# A helical minibinder against a DUF4878 domain

A binder that meets a mixed surface has two chemical tasks: it must shield hydrophobic side chains from water and accommodate the charged groups beside them. This site, on a DUF4878 domain-containing protein from Anaerobiospirillum, posed both to a 71-residue minibinder. All structures, and all judgments of whether binding rose, fell or held, were computed rather than measured.

Target sequence: MPKLKTWLAAGVLGSAALLLSACGGSEKPEDVAVQFSKYVYEGKSDKMLELIDTGKLSSDEKAVLDGKLKIAMESVKGEVEKNGGCKEVVSTGVTGECKDEGGVCTVKLKTTFGNGETEDGEVKIVNVGGEYKVSF

Starting binder: SEEEYQRQLKEIESLVNAAEDEKEKHPGKRLFKFIMLLIDIIVKTEFLEADFPGKKPPALEELIRRFKKIL

Folding the sequences together gives this model.
């Protein structure tokens, strides 16, 4: 409601933009790319698979892919840990157009590791049925 | 067809070779890039297996072994 405080007490803050971002449900390609990258560094293969465009694969084939990703992420886990893990991932730019079905864009990223080192990266995103997915 | 399978298999193998070559050209830290290439190859190998059941794809263990050398 109501109100009252409706417009006036709003405290008018730039914070509204932050709330909008938090409530957006990650409908942006850069949010998907950042989240996918965090899952990669965390080795969360099941969560990675949820974000990957697997439209060709059946449920059984997706289960095989999930298992292979799990093995792979466990195998590289030591290298991530050697760098102190992922401290932060941010989007640094987007190229291409993926707001329409089948559109493809590339999200540029910067990771900061726990040891203070940084790495620039890229994730390709495709619009599949109105959802943003990581495209390989 | 067998020709299309071999073409896609060669494409996957060239991704592995390109990853190894990139390490030599840019020996700095490229951890995310190489992990993403590993994922890319695994996903593409699954697409290949789905499209050509009964063919033997590159072994996951060998792929991981090669990538750990370049990490």
């Amino acid at each position: 409601m109501p109100k009252l405080k409706t417009w006036l007490a709003a405290g008018v803050l730039g914070s509204a933009a932050l709330l909008l971002s938090a409530c957006g449900g990650s409908e942006k390609p850069e949010d998907v790319a950042v989240q996918f990258s965090k899952y990669v560094y965390e080795g969360k293969s099941d969560k990675m698979l949820e974000l990957i465009d697997t439209g060709k694969l059946s449920s059984d084939e997706k289960a095989v892919l999930d298992g292979k990703l799990k093995i792979a992420m466990e195998s590289v886990k030591g290298e991530v840990e050697k760098n102190g893990g992922c401290k932060e991932v941010v989007s640094t730019g987007v190229t291409g157009e993926c707001k329409d079905e089948g559109g493809v864009c590339t999200v540029k990223l910067k990771t900061t590791f726990g040891n203070g080192e940084t790495e620039d990266g890229e994730v390709k995103i495709v619009n599949v049925g109105g959802e943003y997915k990581v495209s390989f | 067809s067998e020709e299309e399978y071999q073409r896609q298999l060669k494409e996957i193998e060239s991704l592995v070779n390109a990853a190894e070559d990139e390490k030599e050209k840019h020996p700095g830290k490229r951890l995310f890039k190489f992990i993403m290439l590993l994922i890319d190859i695994i996903v593409k190998t699954e697409f290949l297996e789905a499209d050509f059941p009964g063919k033997k794809p590159p072994a996951l263990e060998e792929l991981i072994r090669r990538f750990k050398k370049i990490l």

The binder's second helix supplied most of the interface. Its Leu31, Phe32, Ile35 and Ile39 lay against largely hydrophobic target residues, while its Glu46 and Glu49 formed salt bridges with target Lys68. Each trial altered the best design so far, and a substitution was carried forward only if it improved the prediction.

## Along the second helix

Trial 1 changed Met36 to Leu, and the variant was predicted to bind about as tightly as the starting design. Methionine had touched target Phe36 and Phe136, whereas the branched leucine reached only Phe136. Binder Phe32 also lost touch with target Gly121. Neither lost contact appeared essential.

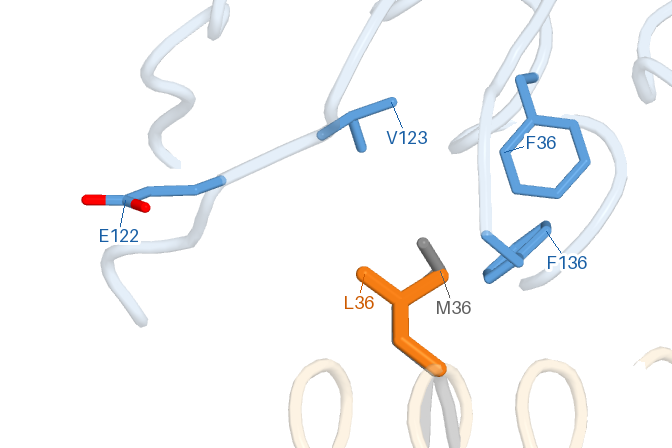
Met36 to Leu near target Phe36 and Phe136, with the old side chain gray, the new one orange and target residues blue. Dashes in these pictures mark polar contacts in a single prediction; some don't hold up in repeat predictions, and the text doesn't count them.

Trial 2 combined Glu46 to Tyr with Ala50 to Gly, and modelled binding stayed about level. Tyrosine gave up the salt bridge to target Lys68, but lay against target Glu61, Val64, Leu65 and Lys68 and hydrogen-bonded to the Glu61 backbone. Glycine lost alanine's faint contact with target Leu57 and Glu61. Gains and losses may have cancelled, though the two substitutions could not be judged separately.

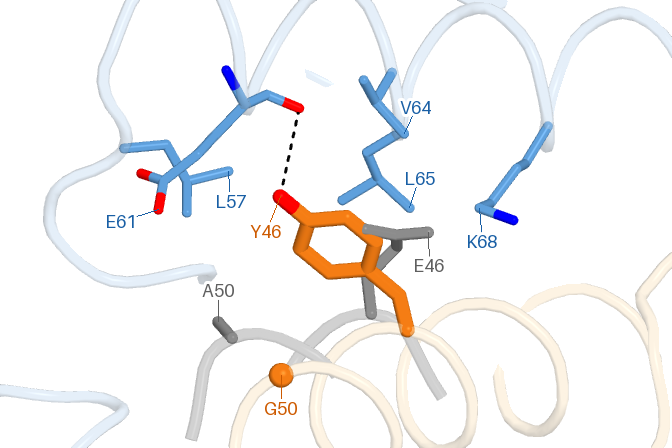
Glu46 to Tyr and Ala50 to Gly, with target Leu57, Glu61, Val64, Leu65 and Lys68.

In trial 3, Asp40 to Ser left the computed association about as strong as before. Both short side chains rested against target Phe136, which suggested that aspartate's charge contributed little. The starting design remained the best so far.

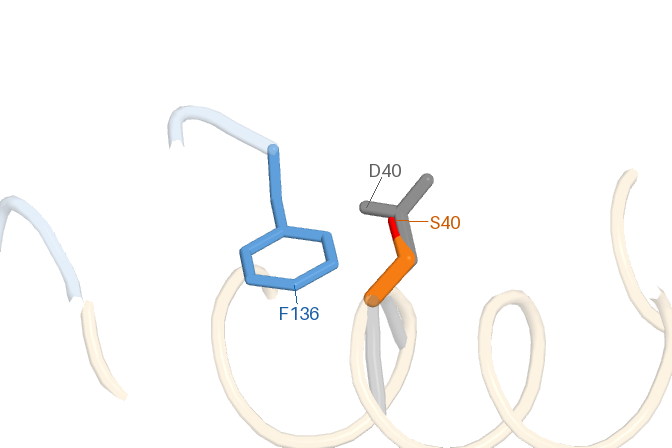
Asp40 to Ser beside target Phe136.

## The loops flanking the helix

Trial 4, His26 to Asn, was expected to strengthen binding and was carried forward. Neither residue made lasting contact with the target from this loop, and the only change elsewhere was that binder Ile35 parted from target Val40. The contacts did not explain the gain.

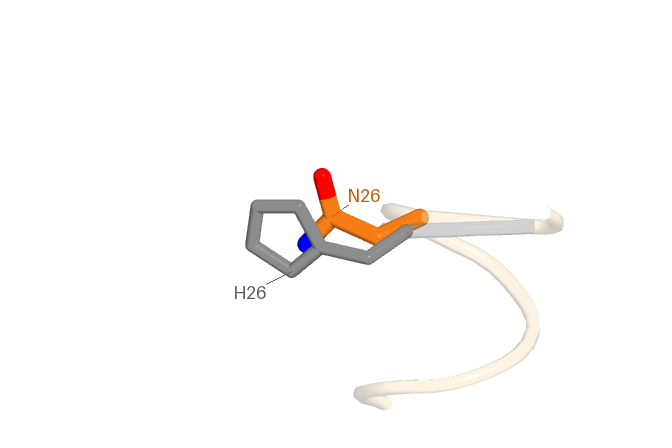
His26 to Asn, with no target residue near enough to be drawn.

Trial 5 changed Lys55 to Arg in the loop after the helix, giving a variant predicted to bind less tightly than the best design so far. Neither side chain engaged the target steadily. Binder Lys29 gained a salt bridge to target Glu117 and binder Ile35 regained target Val40, so the loss had no evident cause at the interface.

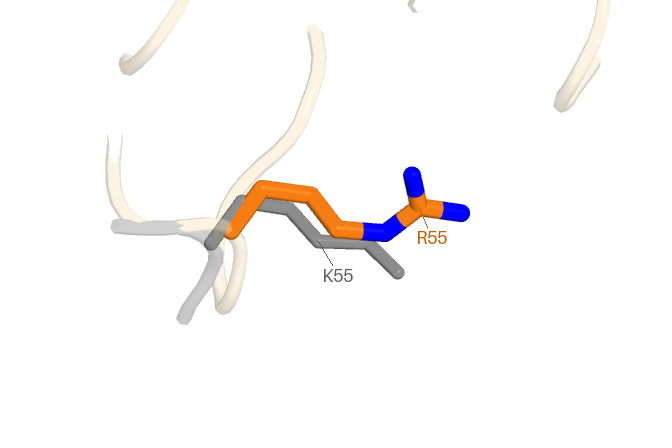
Lys55 to Arg, with no target residue within drawing range.

## Around target Lys68 and Phe136

With Ile42 to Val in trial 6, the modelled binder held the target more loosely. Isoleucine in the second helix had leaned on target Lys68, and valine, one carbon smaller, touched both Lys68 and Leu69. Binder Ile64, however, lost contact with target Ser75. A small shift in the third helix was a possible, unproven cause.

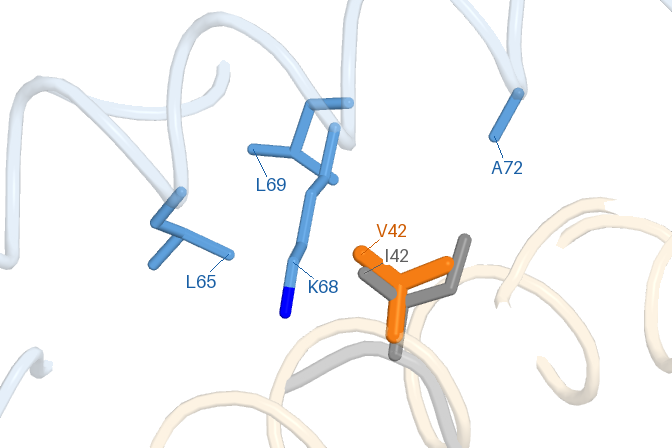
Ile42 to Val, with target Leu65, Lys68, Leu69 and Ala72.

In trial 7, Leu60 to Ile in the third helix yielded a weaker computed association. Leucine had spanned target Lys68 and Ile71, but isoleucine kept only Lys68. The binder's own Lys68 also lost its hydrogen bond to the backbone of target Ser75. Branching nearer the backbone probably suited both this helix and its neighbours less well.

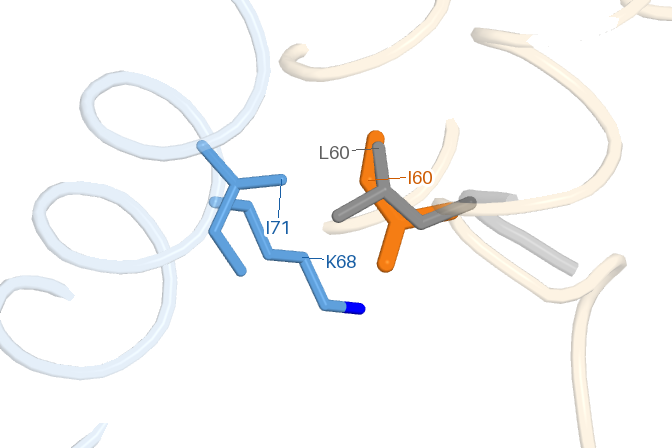
Leu60 to Ile facing target Lys68 and Ile71.

Trial 8, Lys44 to Arg in the second helix, was expected to weaken binding. Both residues merely grazed target Phe136. Although arginine can stack on aromatic rings, it gained no firmer hold, and the contacts left the decline unexplained.

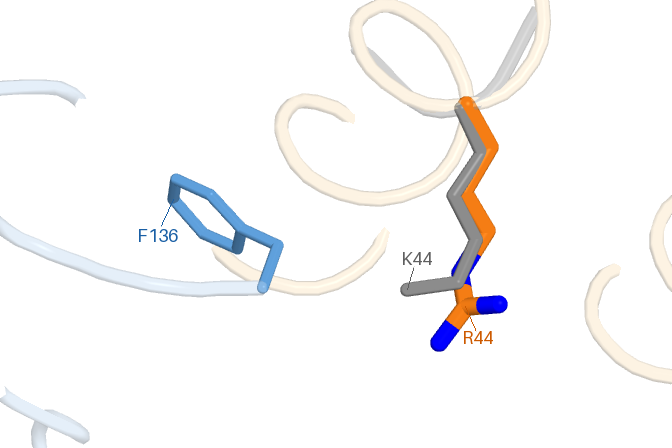
Lys44 to Arg near target Phe136.

## The polar margins

Trial 9 changed Lys29 to Gln, and the variant was predicted to bind less tightly. From the loop preceding the second helix, lysine had hydrogen-bonded to target Asn83, whereas glutamine only brushed target Asn83 and Glu117. Losing that bond, or a positive charge near the glutamate, may have been responsible.

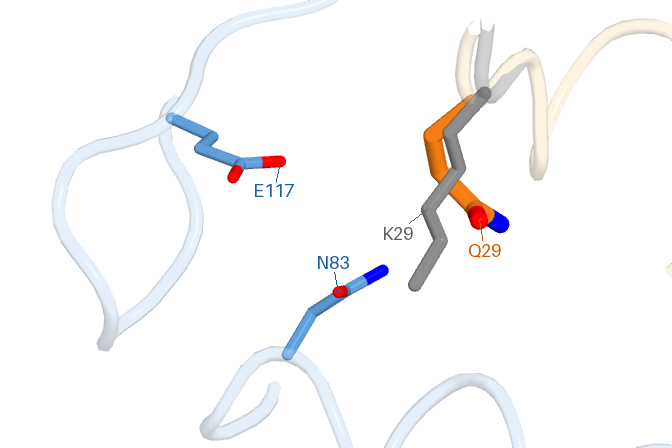
Lys29 to Gln, with target Asn83 and Glu117.

With Glu46 to Asp in trial 10, modelled binding was looser. The salt bridge to target Lys68 and the contact with target Leu65 survived, but the shorter side chain no longer reached target Val64. Together with the tyrosine of trial 2, this suggested that covering nonpolar surface mattered here and that charge alone was insufficient.

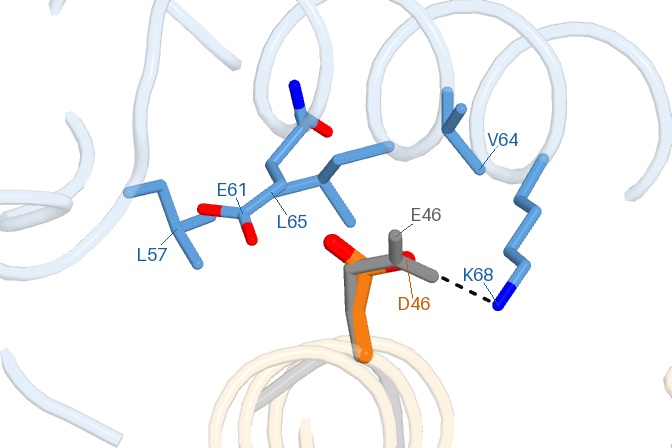
Glu46 to Asp, with target Glu61, Val64, Leu65 and Lys68.

In trial 11, Phe47 to Tyr left the computed association about as strong as in the best design so far. The ring, late in the second helix, stayed against target Thr54 and Leu57, and tyrosine added a hydrogen bond to the backbone of target Asp53. Binder Asn26 also bonded to target Glu117, but binder Ile64 withdrew from target Ile71, Ala72 and Ser75, perhaps offsetting the gains. The best design so far still carried only His26 to Asn.

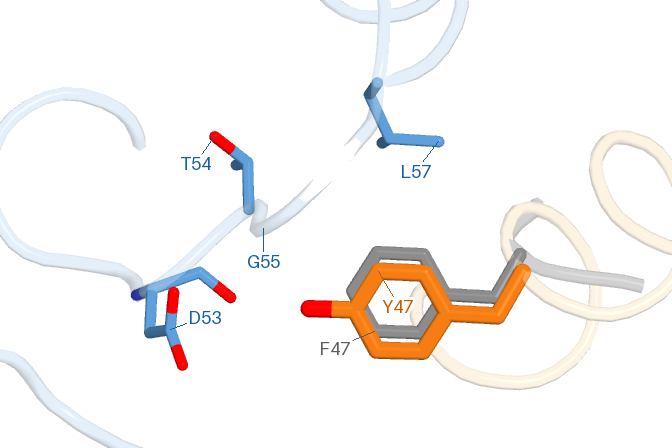
Phe47 to Tyr beside target Asp53, Thr54, Gly55 and Leu57.

## Target Phe136 and the hydrophobic centre

Trial 12 paired Asp40 to Glu with Ile70 to Leu. The pair was expected to strengthen binding, and both were carried forward. Glutamate met target Phe136 as aspartate had, while position 70, in the third helix, had no persistent target contact in either form. Binder Leu31 shifted from target Val80 to Asn83. This trial alone could not apportion the credit.

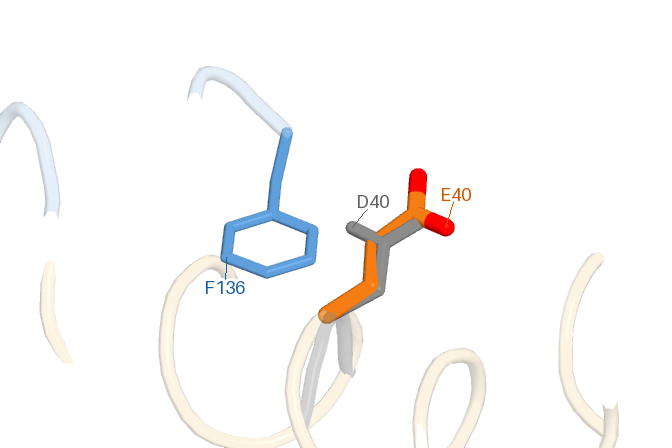
Asp40 to Glu beside target Phe136.

Trial 13 returned Glu40 to Asp while keeping Leu70, and the variant was predicted to bind far less tightly. Aspartate still touched target Phe136, but binder Val43 lost target Leu65 and binder Leu31 moved back to target Val80. This isolated position 40 as important in the presence of Leu70. Glutamate's extra methylene may have covered the ring better, and glutamate is also generally more comfortable in a helix.

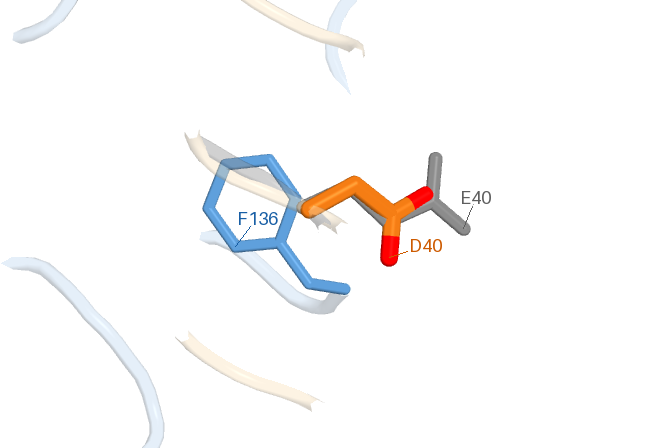
Glu40 to Asp next to target Phe136.

With Glu40 to Leu in trial 14, modelled binding was much like that of the best design so far. Leucine kept the contact with target Phe136, although binder Val43 lost its own. Since leucine matched glutamate, and serine had earlier matched aspartate, nonpolar reach or helix preference seemed to count for more than charge. Glu40 was retained.

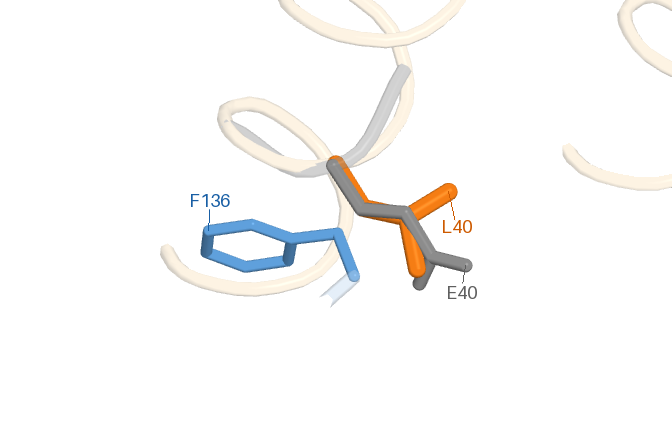
Glu40 to Leu against target Phe136.

In trial 15, Ile35 to Phe gave a weaker computed association. Isoleucine, early in the second helix, had sat against target Met73 and Val76. The ring kept Val76 and reached target Val40 and Val80 but abandoned Met73, while binder Leu31 lost target Asn83 and binder Lys68 lost target Ser75. The larger, flat side chain probably fitted poorly enough to displace its neighbours.

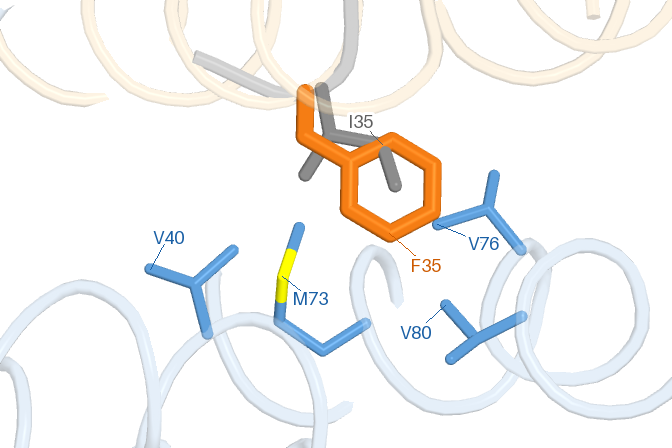
Ile35 to Phe among target Val40, Met73, Val76 and Val80.

## The far end of the second helix and its surroundings

Trial 16, Pro57 to Ser, was expected to strengthen binding and was carried forward. Neither residue held the target from this loop before the third helix. Elsewhere, binder Ile35 regained target Val40 and binder Leu71 settled on target Ala72 and Ser75. The hydrogen bond from binder Lys29 to target Asn83 disappeared, as did contacts from binder Val43 to target Leu65 and binder Leu60 to target Lys68. Removing proline's constraint may have let the helices reseat.

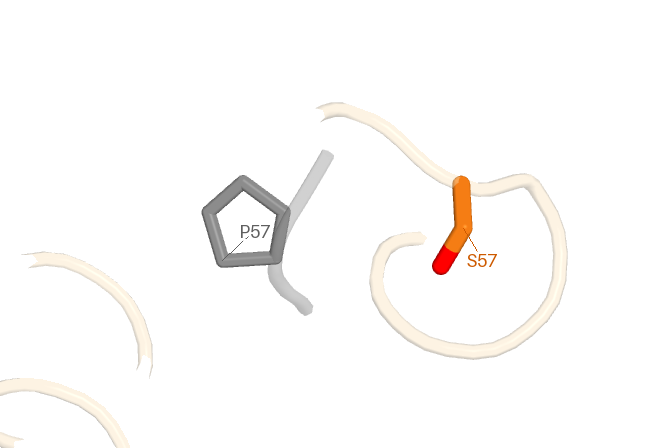
Pro57 to Ser, with the old binder laid onto the new pose and no target residue close enough to be drawn.

Trial 17 changed Ala50 to Ser, and the variant was predicted to bind about as tightly as the best design so far. Alanine had only skimmed target Leu57 and Glu61, whereas serine hydrogen-bonded to Glu61. Such a bond at an edge may offer little over a bond to water, and the substitution was not kept.

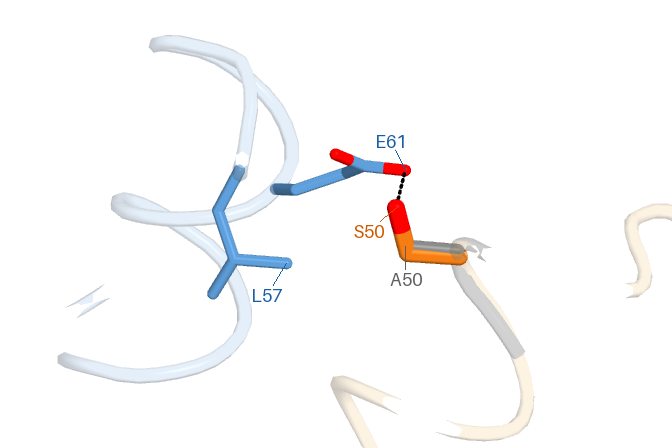
Ala50 to Ser near target Leu57 and Glu61.

With Ile42 to Val in trial 18, modelled binding was essentially unchanged, and isoleucine stayed. Both side chains now touched target Lys68 and Leu69, and binder Lys44 gained contact with target Phe136. The same substitution had been unfavourable in trial 6, so its cost apparently depended on the rest of the binder.

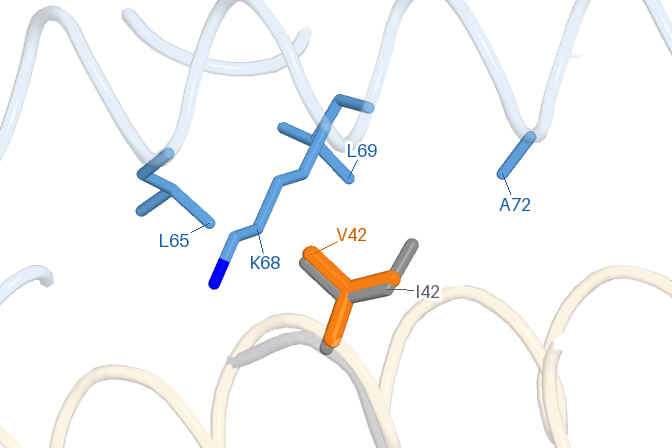
Ile42 to Val amid target Leu65, Lys68, Leu69 and Ala72.

## The interface as a whole

The best design overall carried His26 to Asn, Asp40 to Glu, Pro57 to Ser and Ile70 to Leu. It was predicted to bind far better than the start, through a confidently modelled interface.

Final binder: SEEEYQRQLKEIESLVNAAEDEKEKNPGKRLFKFIMLLIEIIVKTEFLEADFPGKKSPALEELIRRFKKLL

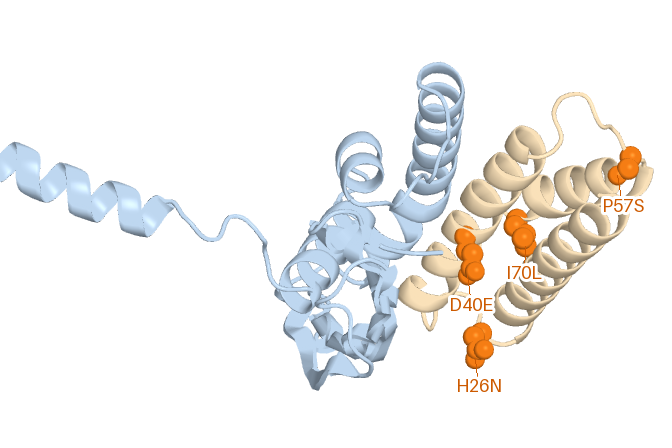
The final complex, with the target pale blue, the binder pale orange and the side chains that differ from the start as orange spheres.

The predictions favored a hydrophobic helical face anchored by polar bonds. Binder Leu31 lay on target Phe113, and binder Phe32 on target Tyr41, Leu109 and Val123, while the backbone of binder residues 31 to 33 hydrogen-bonded to target Glu119. Binder Ile39 met target Val40, Met48, Leu69, Met73 and Phe136. These anchors were never substituted, so their importance was inferred from contacts.

Among the binder positions tested, the predictions favored isoleucine over a ring at 35, methionine or leucine at 36, and glutamate or leucine at 40, beside target Phe136. Position 46 did best with enough reach to cover target Leu65 and its neighbours, and joined Glu49 in pairing with target Lys68. Either aromatic residue tried at 47 served, and isoleucine was the safer choice at 42. Asn26 and Ser57 helped without any steady target contact.

The predictions disfavored aspartate at 40 or 46, glutamine at 29, isoleucine at 60 and arginine at 44 or 55. Extra hydrogen bonds at the margins brought no predicted gain.